Side-chain changes in a minibinder against diguanylate cyclase

The target was a diguanylate cyclase from Pseudomonadota: MHTDKFADSNNFYSGHIVTDCKRKIYYCNDYIADLSCIAKNAIVNTSISQHISKASNIFLDSYVYPILITEFTVEEIQMTWIDKHGKKIPIVANIKLGPDSMTYWSIYVCINRDKLQNELLNTNEYLEKLSNDLTVLATTDSLTGLLNRRELKRQAEKAIYQASINQSSFALLFIDIDLFKKINDSFGHQMGDKVIITLAQRLKDMLRENDILARIGGEEFVLILTNIDPISSYKLAERLREKVSDSPINGISVTVSIGLAVCEDENLKDFDKLLQRADKALYEAKKSGRNRVFIAN

The starting minibinder, 75 residues long, was: SRLEETAEQRKKVLRQARWLVFADLLPEKQFLAVAKNTTQVMDQVEDAGDEKQFDELETLFRQLGQAFVAKKHAH

Co-folded model of the target and the binder:
């Protein structure tokens, strides 16, 4: 019994519900009856579970009630109310566990809040996609999808650091398409691009998981082999050279020259110096007749 | 289409919920936003009568709620 004229919950534009620990409704105000499209006397003595969606009941069981028991309040809980027609109505609830072991619910309809939160989740997914797309543009060669020069250096310096810690050797192959200008002059730049794309894929197909492959110039590729000895690195370089030599690309006979630099000594673990050594060996391979591998001093 | 958009929203919710279950950091506002969207997707799946998808979402949603309660009580 309330003697204060301001105590009537029906004077407030919000829903009020009292339940016991078994979810039986002992009291609701007119807002709840209007929301449900049934009379209050048809709501009282029913379970709260009948008036919310199955998904909302799962949320109550798995999160809301476990927290309510230990913390005595939960705030801004979003659920779905079900009216007598089966219409799903998004609501926000604040719930308190009273000293009488009854739960006290304050409810209002919140359609605009649902839209804003959905927009936030959609925006986060878009930003992740955009971030990934920008990373690809910043780190890869657009013609081949291989790493670009900048990303090669970054990954190579990481691999050199790891090799220093592990006291392991690694190798750098500087690979150049023999007589590539002649291919462009004879067959056009579109065919030259197809040769580059096909070569990139053939090199990529021969890689191990931790090997690093990049296109650093028009017809120039660099491959870094991690955790590899000099004999194995030379055998791999020769296999790459032979695979290119033995299989025409779009009907064109193509060969590569390769400069191989191997680093076994911690004193020589410097990417720029290793690249320079391999470049010099590549030059000697070309001078000696092309279509061959030269090992750097 | 609206059917393809709904299916894509289900996949998005499932990916984010699985990520949060296995993530070391579970911020409460992010969890509550995911829970709201999971409830909405499950309501749509229920309306479509897809019992298999509803059961898969229910399992994940229970796991997510239980994992977050356990982390909250540990702090």
């Amino acid at each position: 019994m309330h003697t204060d004229k301001f105590a009537d919950s029906n004077n407030f534009y919000s829903g009020h519900i009292v339940t016991d620990c078994k979810r039986k409704i002992y009291y609701c105000n007119d807002y709840i009856a209007d929301l449900s499209c049934i009379a209050k006397n048809a709501i009282v003595n029913t379970s709260i579970s009948q008036h919310i969606s199955k998904a909302s009941n799962i949320f109550l069981d798995s999160y809301v009630y476990p927290i309510l028991i230990t913390e005595f309040t939960v705030e801004e809980i979003q659920m779905t109310w079900i009216d007598k027609h089966g219409k799903k109505i998004p609501i926000v609830a604040n719930i308190k566990l009273g000293p009488d072991s009854m739960t006290y619910w304050s409810i209002y309809v919140c359609i605009n809040r649902d839209k804003l939160q959905n927009e936030l989740l959609n925006t986060n997914e878009y930003l992740e996609k955009l971030s990934n797309d920008l990373t690809v543009l910043a780190t890869t060669d657009s013609l081949t999808g291989l790493l670009n020069r900048r990303e090669l250096k970054r990954q190579a310096e990481k691999a050199i650091y790891q090799a220093s810690i592990n006291q392991s050797s690694f190798a750098l192959l500087f690979i150049d398409i023999d007589l590539f200008k002649k291919i462009n002059d004879s067959f056009g730049h579109q065919m030259g691009d197809k040769v580059i794309i096909t070569l990139a894929q053939r090199l990529k197909d021969m890689l191990r998981e931790n090997d690093i492959l990049a296109r650093i110039g028009g017809e120039e590729f660099v491959l870094i082999l991690t955790n590899i000895d000099p004999i194995s690195s030379y055998k791999l370089a020769e296999r790459l050279r032979e695979k290119v030599s033995d299989s025409p690309i779009n009907g064109i006979s193509v060969t590569v020259s390769i400069g191989l630099a191997v680093c076994e000594d911690e004193n020589l673990k410097d990417f720029d110096k290793l690249l320079q050594r391999a470049d010099k060996a590549l030059y000697e391979a070309k001078k000696s007749g092309r279509n061959r591998v030269f090992i750097a001093n | 289409s609206r059917l393809e958009e709904t299916a894509e929203q289900r996949k998005k919710v499932l990916r984010q919920a699985r990520w949060l279950v296995f993530a070391d950091l579970l911020p409460e506002k992010q969890f509550l936003a995911v829970a709201k969207n999971t409830t909405q997707v499950m309501d749509q799946v229920e309306d479509a009568g897809d019992e298999k998808q509803f059961d898969e979402l229910e399992t994940l949603f229970r796991q997510l709620g239980q994992a977050f309660v356990a982390k909250k009580h540990a702090h």

Every structure and binding outcome here came from prediction, and none was measured.

The first candidate was F68H, in the binder's third helix, where the phenylalanine rested against the target's Y63. The variant was predicted to keep about the affinity of its parent, meaning the best design so far. Histidine lay against Y63 too, suggesting that either flat ring could supply this contact. The starting design remained the parent.

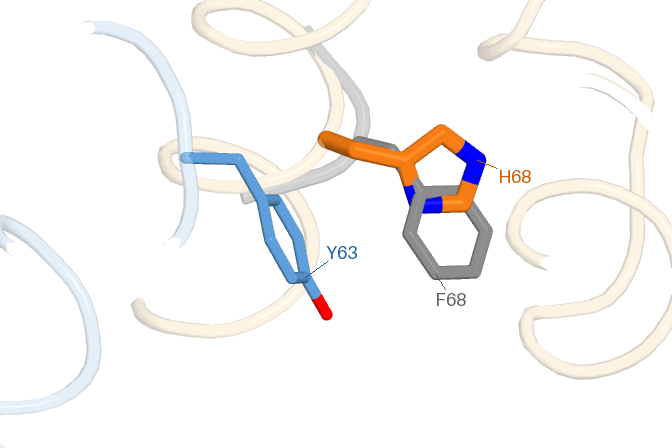
F68H beside the target's Y63, with the old side chain in gray, the new one in orange and the target in blue. The close-ups each come from a single predicted structure, whose polar contacts are dashed; only those that persist from model to model count as bonds in the text.

D43T changed an aspartate in the second helix that hydrogen-bonded to the target's S53 and T80, and met its K88 through both packing and a backbone hydrogen bond. Swapping in threonine left a weaker predicted binder, and D43 stayed. The variant could not be placed reliably on the target, so its contacts were unknown. Threonine probably could not reproduce the hydrogen bonds of a carboxylate, and it offered no negative charge to the nearby lysine.

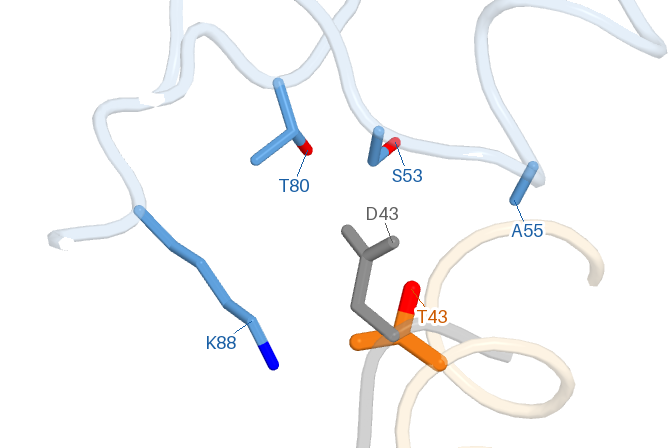
D43T with the target's S53, A55, T80 and K88.

One turn earlier on that helix, T39Y replaced a threonine that sat against the target's A55. Judged against the parent, the modelled hold was looser, and the change was dropped. No dependable arrangement of the complex emerged, but tyrosine's long, rigid ring may have been too bulky for the space beside A55.

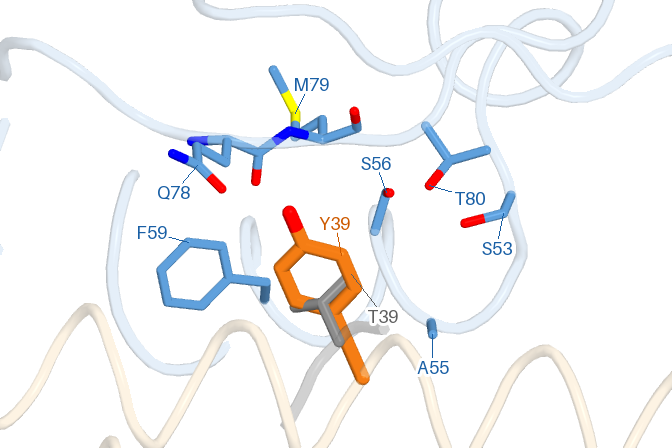
T39Y among the target's A55, S56, F59 and Q78.

K36R altered a second-helix lysine that touched the target's Q78 and Q117, formed a salt bridge with its D114 and hydrogen-bonded to that residue's backbone. The variant was expected to bind about as tightly as the parent, which kept K36. Arginine packed against Q78 and Q117 and hydrogen-bonded to both, but gave up D114. One set of polar contacts seemed to pay for the other.

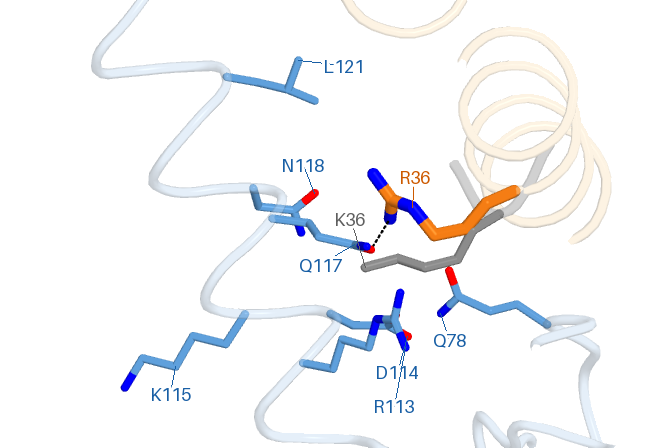
K36R near the target's Q78, D114 and Q117.

D43Q returned to the aspartate that joined the target's S53, T80 and K88. With glutamine swapped in, the design was computed to be a weaker binder and was set aside. Its position on the target was uncertain. Glutamine can form hydrogen bonds, but it is longer than aspartate and neutral. Taken with the threonine result, this suggested that the site preferred aspartate's shape, its charge or both.

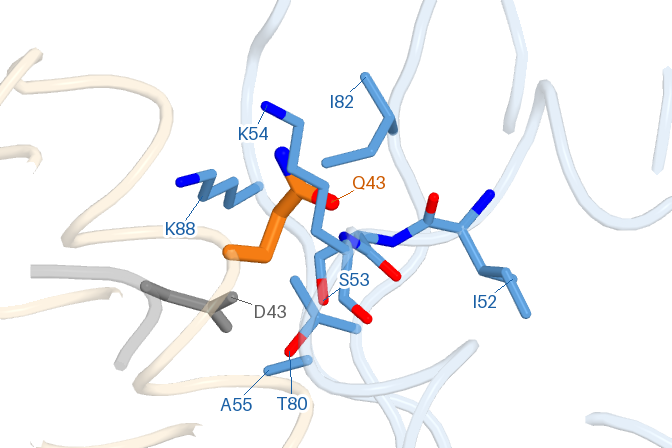
D43Q with the target's S53, K54, T80 and K88.

T39I put isoleucine in place of the threonine next to the target's A55. The predicted grip was firmer than the parent's, and this candidate became the new parent. Isoleucine kept the A55 contact and also reached the target's F59. It branches close to the backbone as threonine does, but is a little longer and entirely nonpolar, so it probably filled out this hydrophobic patch without the bulk of tyrosine.

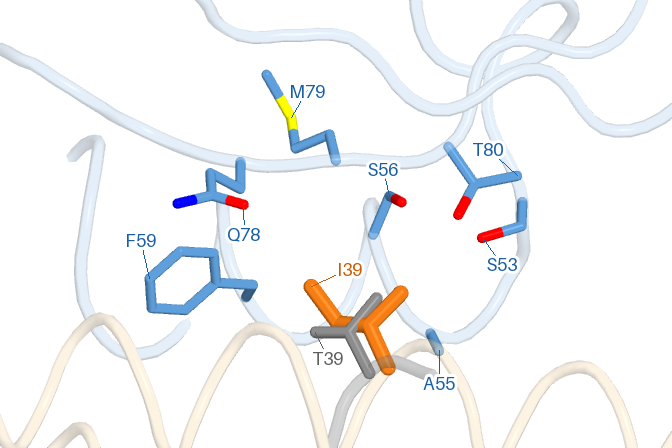
T39I among the target's A55, S56, F59 and T80.

In the third helix, R62W replaced an arginine that leaned on the target's I58 and formed a salt bridge with its D61. Predicted affinity stayed about level, so R62 was retained. Tryptophan lay across the target's I58, D61 and S62, but the binder shifted, parting its K36 from the target's Q117 and its F54 from the target's I58. The added packing apparently only offset the loss of those contacts and the salt bridge.

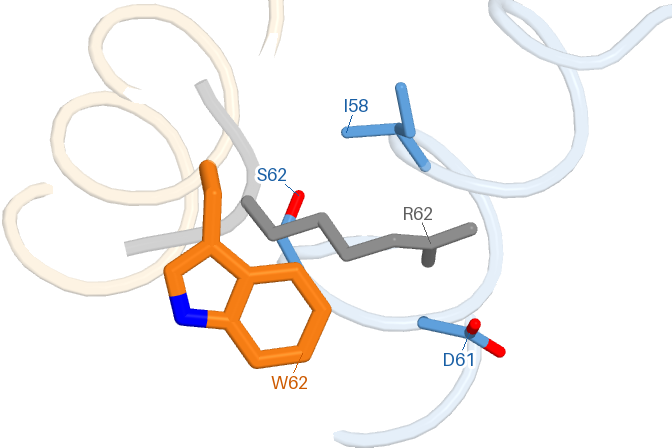
R62W beside the target's I58, D61 and S62.

G65M added a side chain where a third-helix glycine had only grazed the target's S62 and Y63. The swap made for a weaker binder in the prediction and was not kept. Methionine did settle against the target's F59, S62 and Y63. However, the binder moved, and its K12 and F31 lost their packing on the target's E125 and F59, respectively. Making room for a long side chain may have cost more than the new contacts returned.

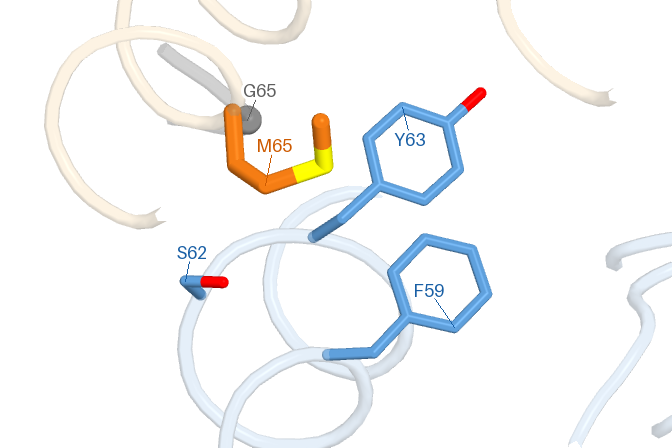
G65M with the target's F59, S62 and Y63.

G65K put lysine in place of the same glycine, at the edge of the target's S62 and Y63. Compared with the parent, the computed hold was far looser, and the change was discarded. There was no trustworthy structure to inspect. Lysine plausibly posed the same length problem as methionine, with the added cost of taking a charge partly out of water.

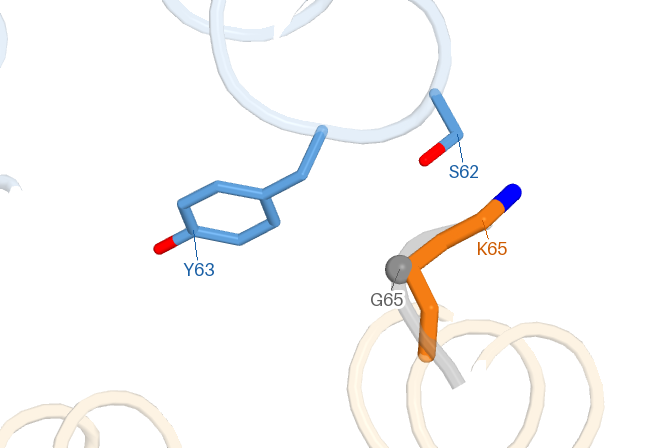
G65K beside the target's S62 and Y63.

G65N exchanged that glycine, with its faint contact to the target's S62 and Y63, for asparagine. The variant was predicted to gain affinity and became the parent, now carrying T39I+G65N. Asparagine touched the target's F59, S62 and Y63, as methionine had, and added a hydrogen bond to S62. The binder again shifted and lost the packing of its K12 on the target's E125, but its F31 stayed on F59. A short, neutral amide seemed to fit the gap while giving the serine a partner.

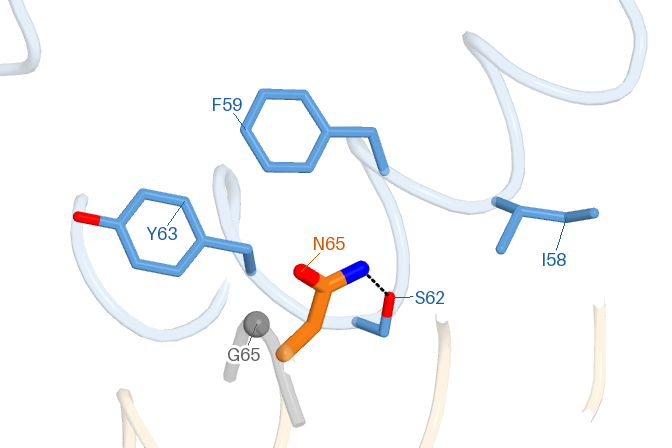
G65N with the target's I58, F59, S62 and Y63.

W19D changed a first-helix tryptophan that had no consistent contact with the target. Swapping in aspartate produced a stronger predicted binder, and the change joined the other two in the parent. The aspartate itself only brushed the target's L134, but the binder repositioned, bringing its Q16 onto the target's S131, its L20 onto L130 and its Q30 onto Y126. The benefit was probably indirect, with removal of the large ring letting neighboring residues settle against this target helix.

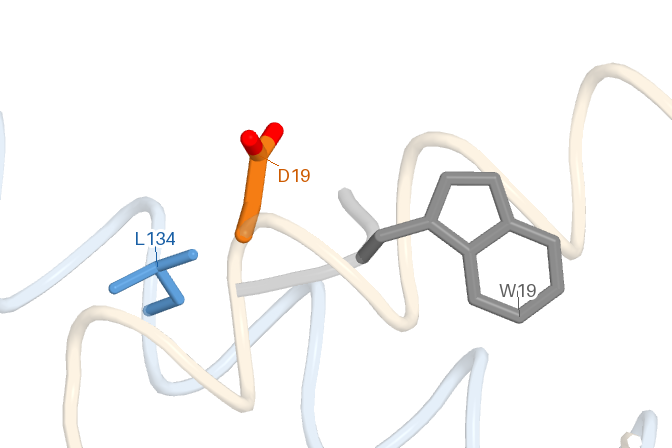
W19D near the target's L134.

Q40H replaced a second-helix glutamine that made only glancing contact with the target's L116. Against the parent, the modelled hold was neither clearly firmer nor looser, and Q40 stayed. Histidine found no lasting partner on the target, which suggested that the original contact had contributed little.

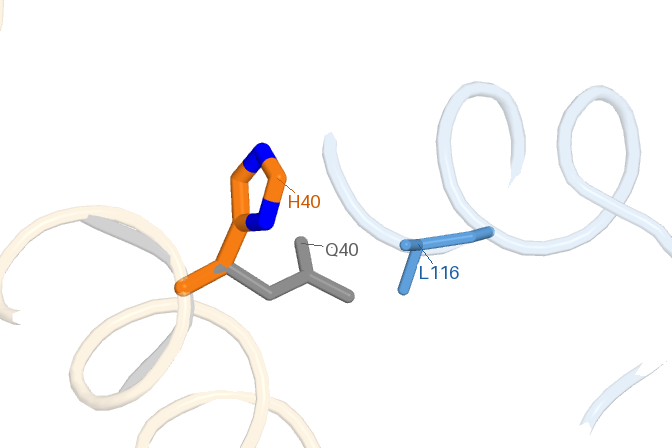
Q40H near the target's L116.

D19N removed the charge from the binder aspartate that skimmed the target's L134. The variant was expected to roughly match the parent's affinity, so D19 remained. Asparagine touched L134 just as lightly, while the binder's D47 stopped packing against the target's K88 at no evident cost. The earlier predicted gain at position 19 therefore seemed to owe more to losing tryptophan than to acquiring a negative charge.

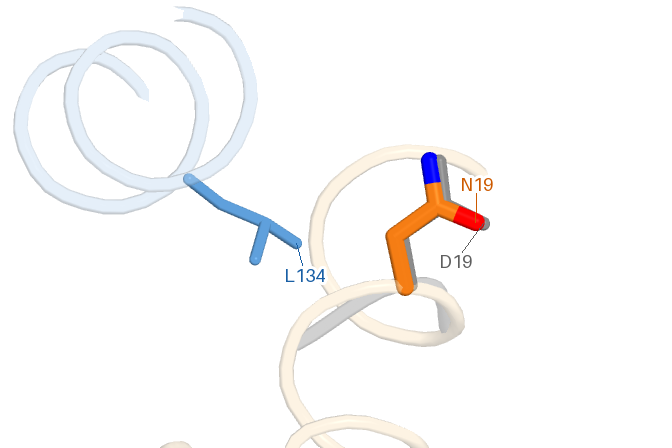
D19N near the target's L134.

Q40F placed phenylalanine where the binder's glutamine just reached the target's L116. The swap left an about equally good binder by prediction, and the parent was unchanged. The ring made no stable contact, and the binder's A33 came away from the target's T123. As with histidine, the result suggested that position 40 contributed little to the interface.

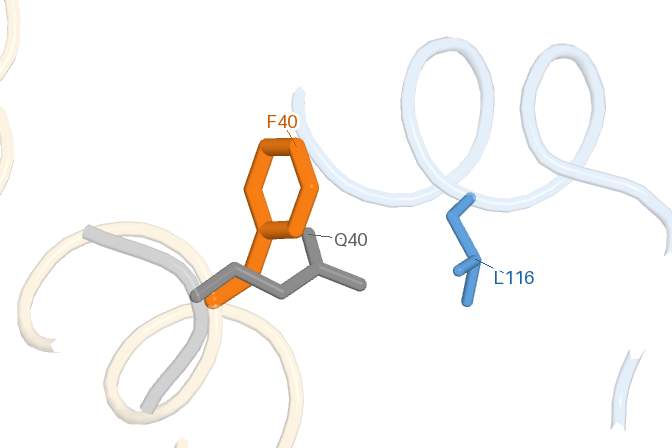
Q40F near the target's L116.

The best design overall was W19D+T39I+G65N, which was predicted to bind far better than the starting design and had a confidently modelled interface. Its sequence was: SRLEETAEQRKKVLRQARDLVFADLLPEKQFLAVAKNTIQVMDQVEDAGDEKQFDELETLFRQLNQAFVAKKHAH

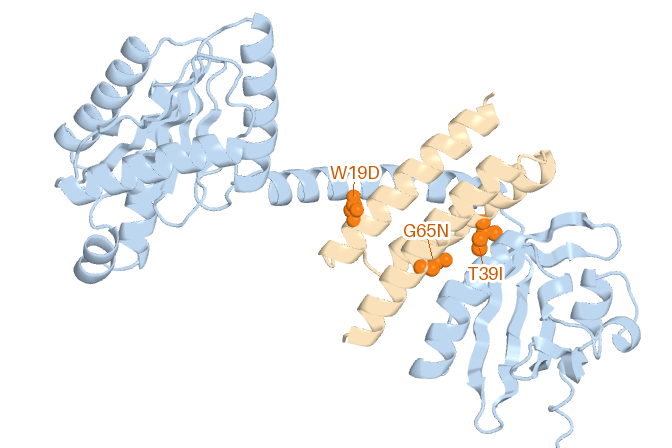
The whole final complex, with the target in pale blue, the binder in pale orange and the side chains of W19D+T39I+G65N as orange spheres.

For this target, the predictions favored a binder that covered the largely hydrophobic patch of A55, I58, F59 and Y63. The binder's F31, L32, A35, I39, M42, F54, F61 and V69 supplied much of that cover, although of these only position 39 was varied. There, a medium-sized nonpolar side chain did best. Two polar positions were also selective. Binder position 43 favored aspartate, facing the target's S53, T80 and K88, and position 65 favored a short, neutral asparagine that hydrogen-bonded to the target's S62. A small polar residue at binder position 19, charged or not, went with packing of the binder's Q16, L20 and Q30 along the target helix from Y126 to L134.

Binder positions 36, 40, 62 and 68 tolerated the changes tried but gained nothing clear from them. The predictions argued against tyrosine at 39, threonine or glutamine at 43, tryptophan at 19, and long side chains at 65, above all lysine.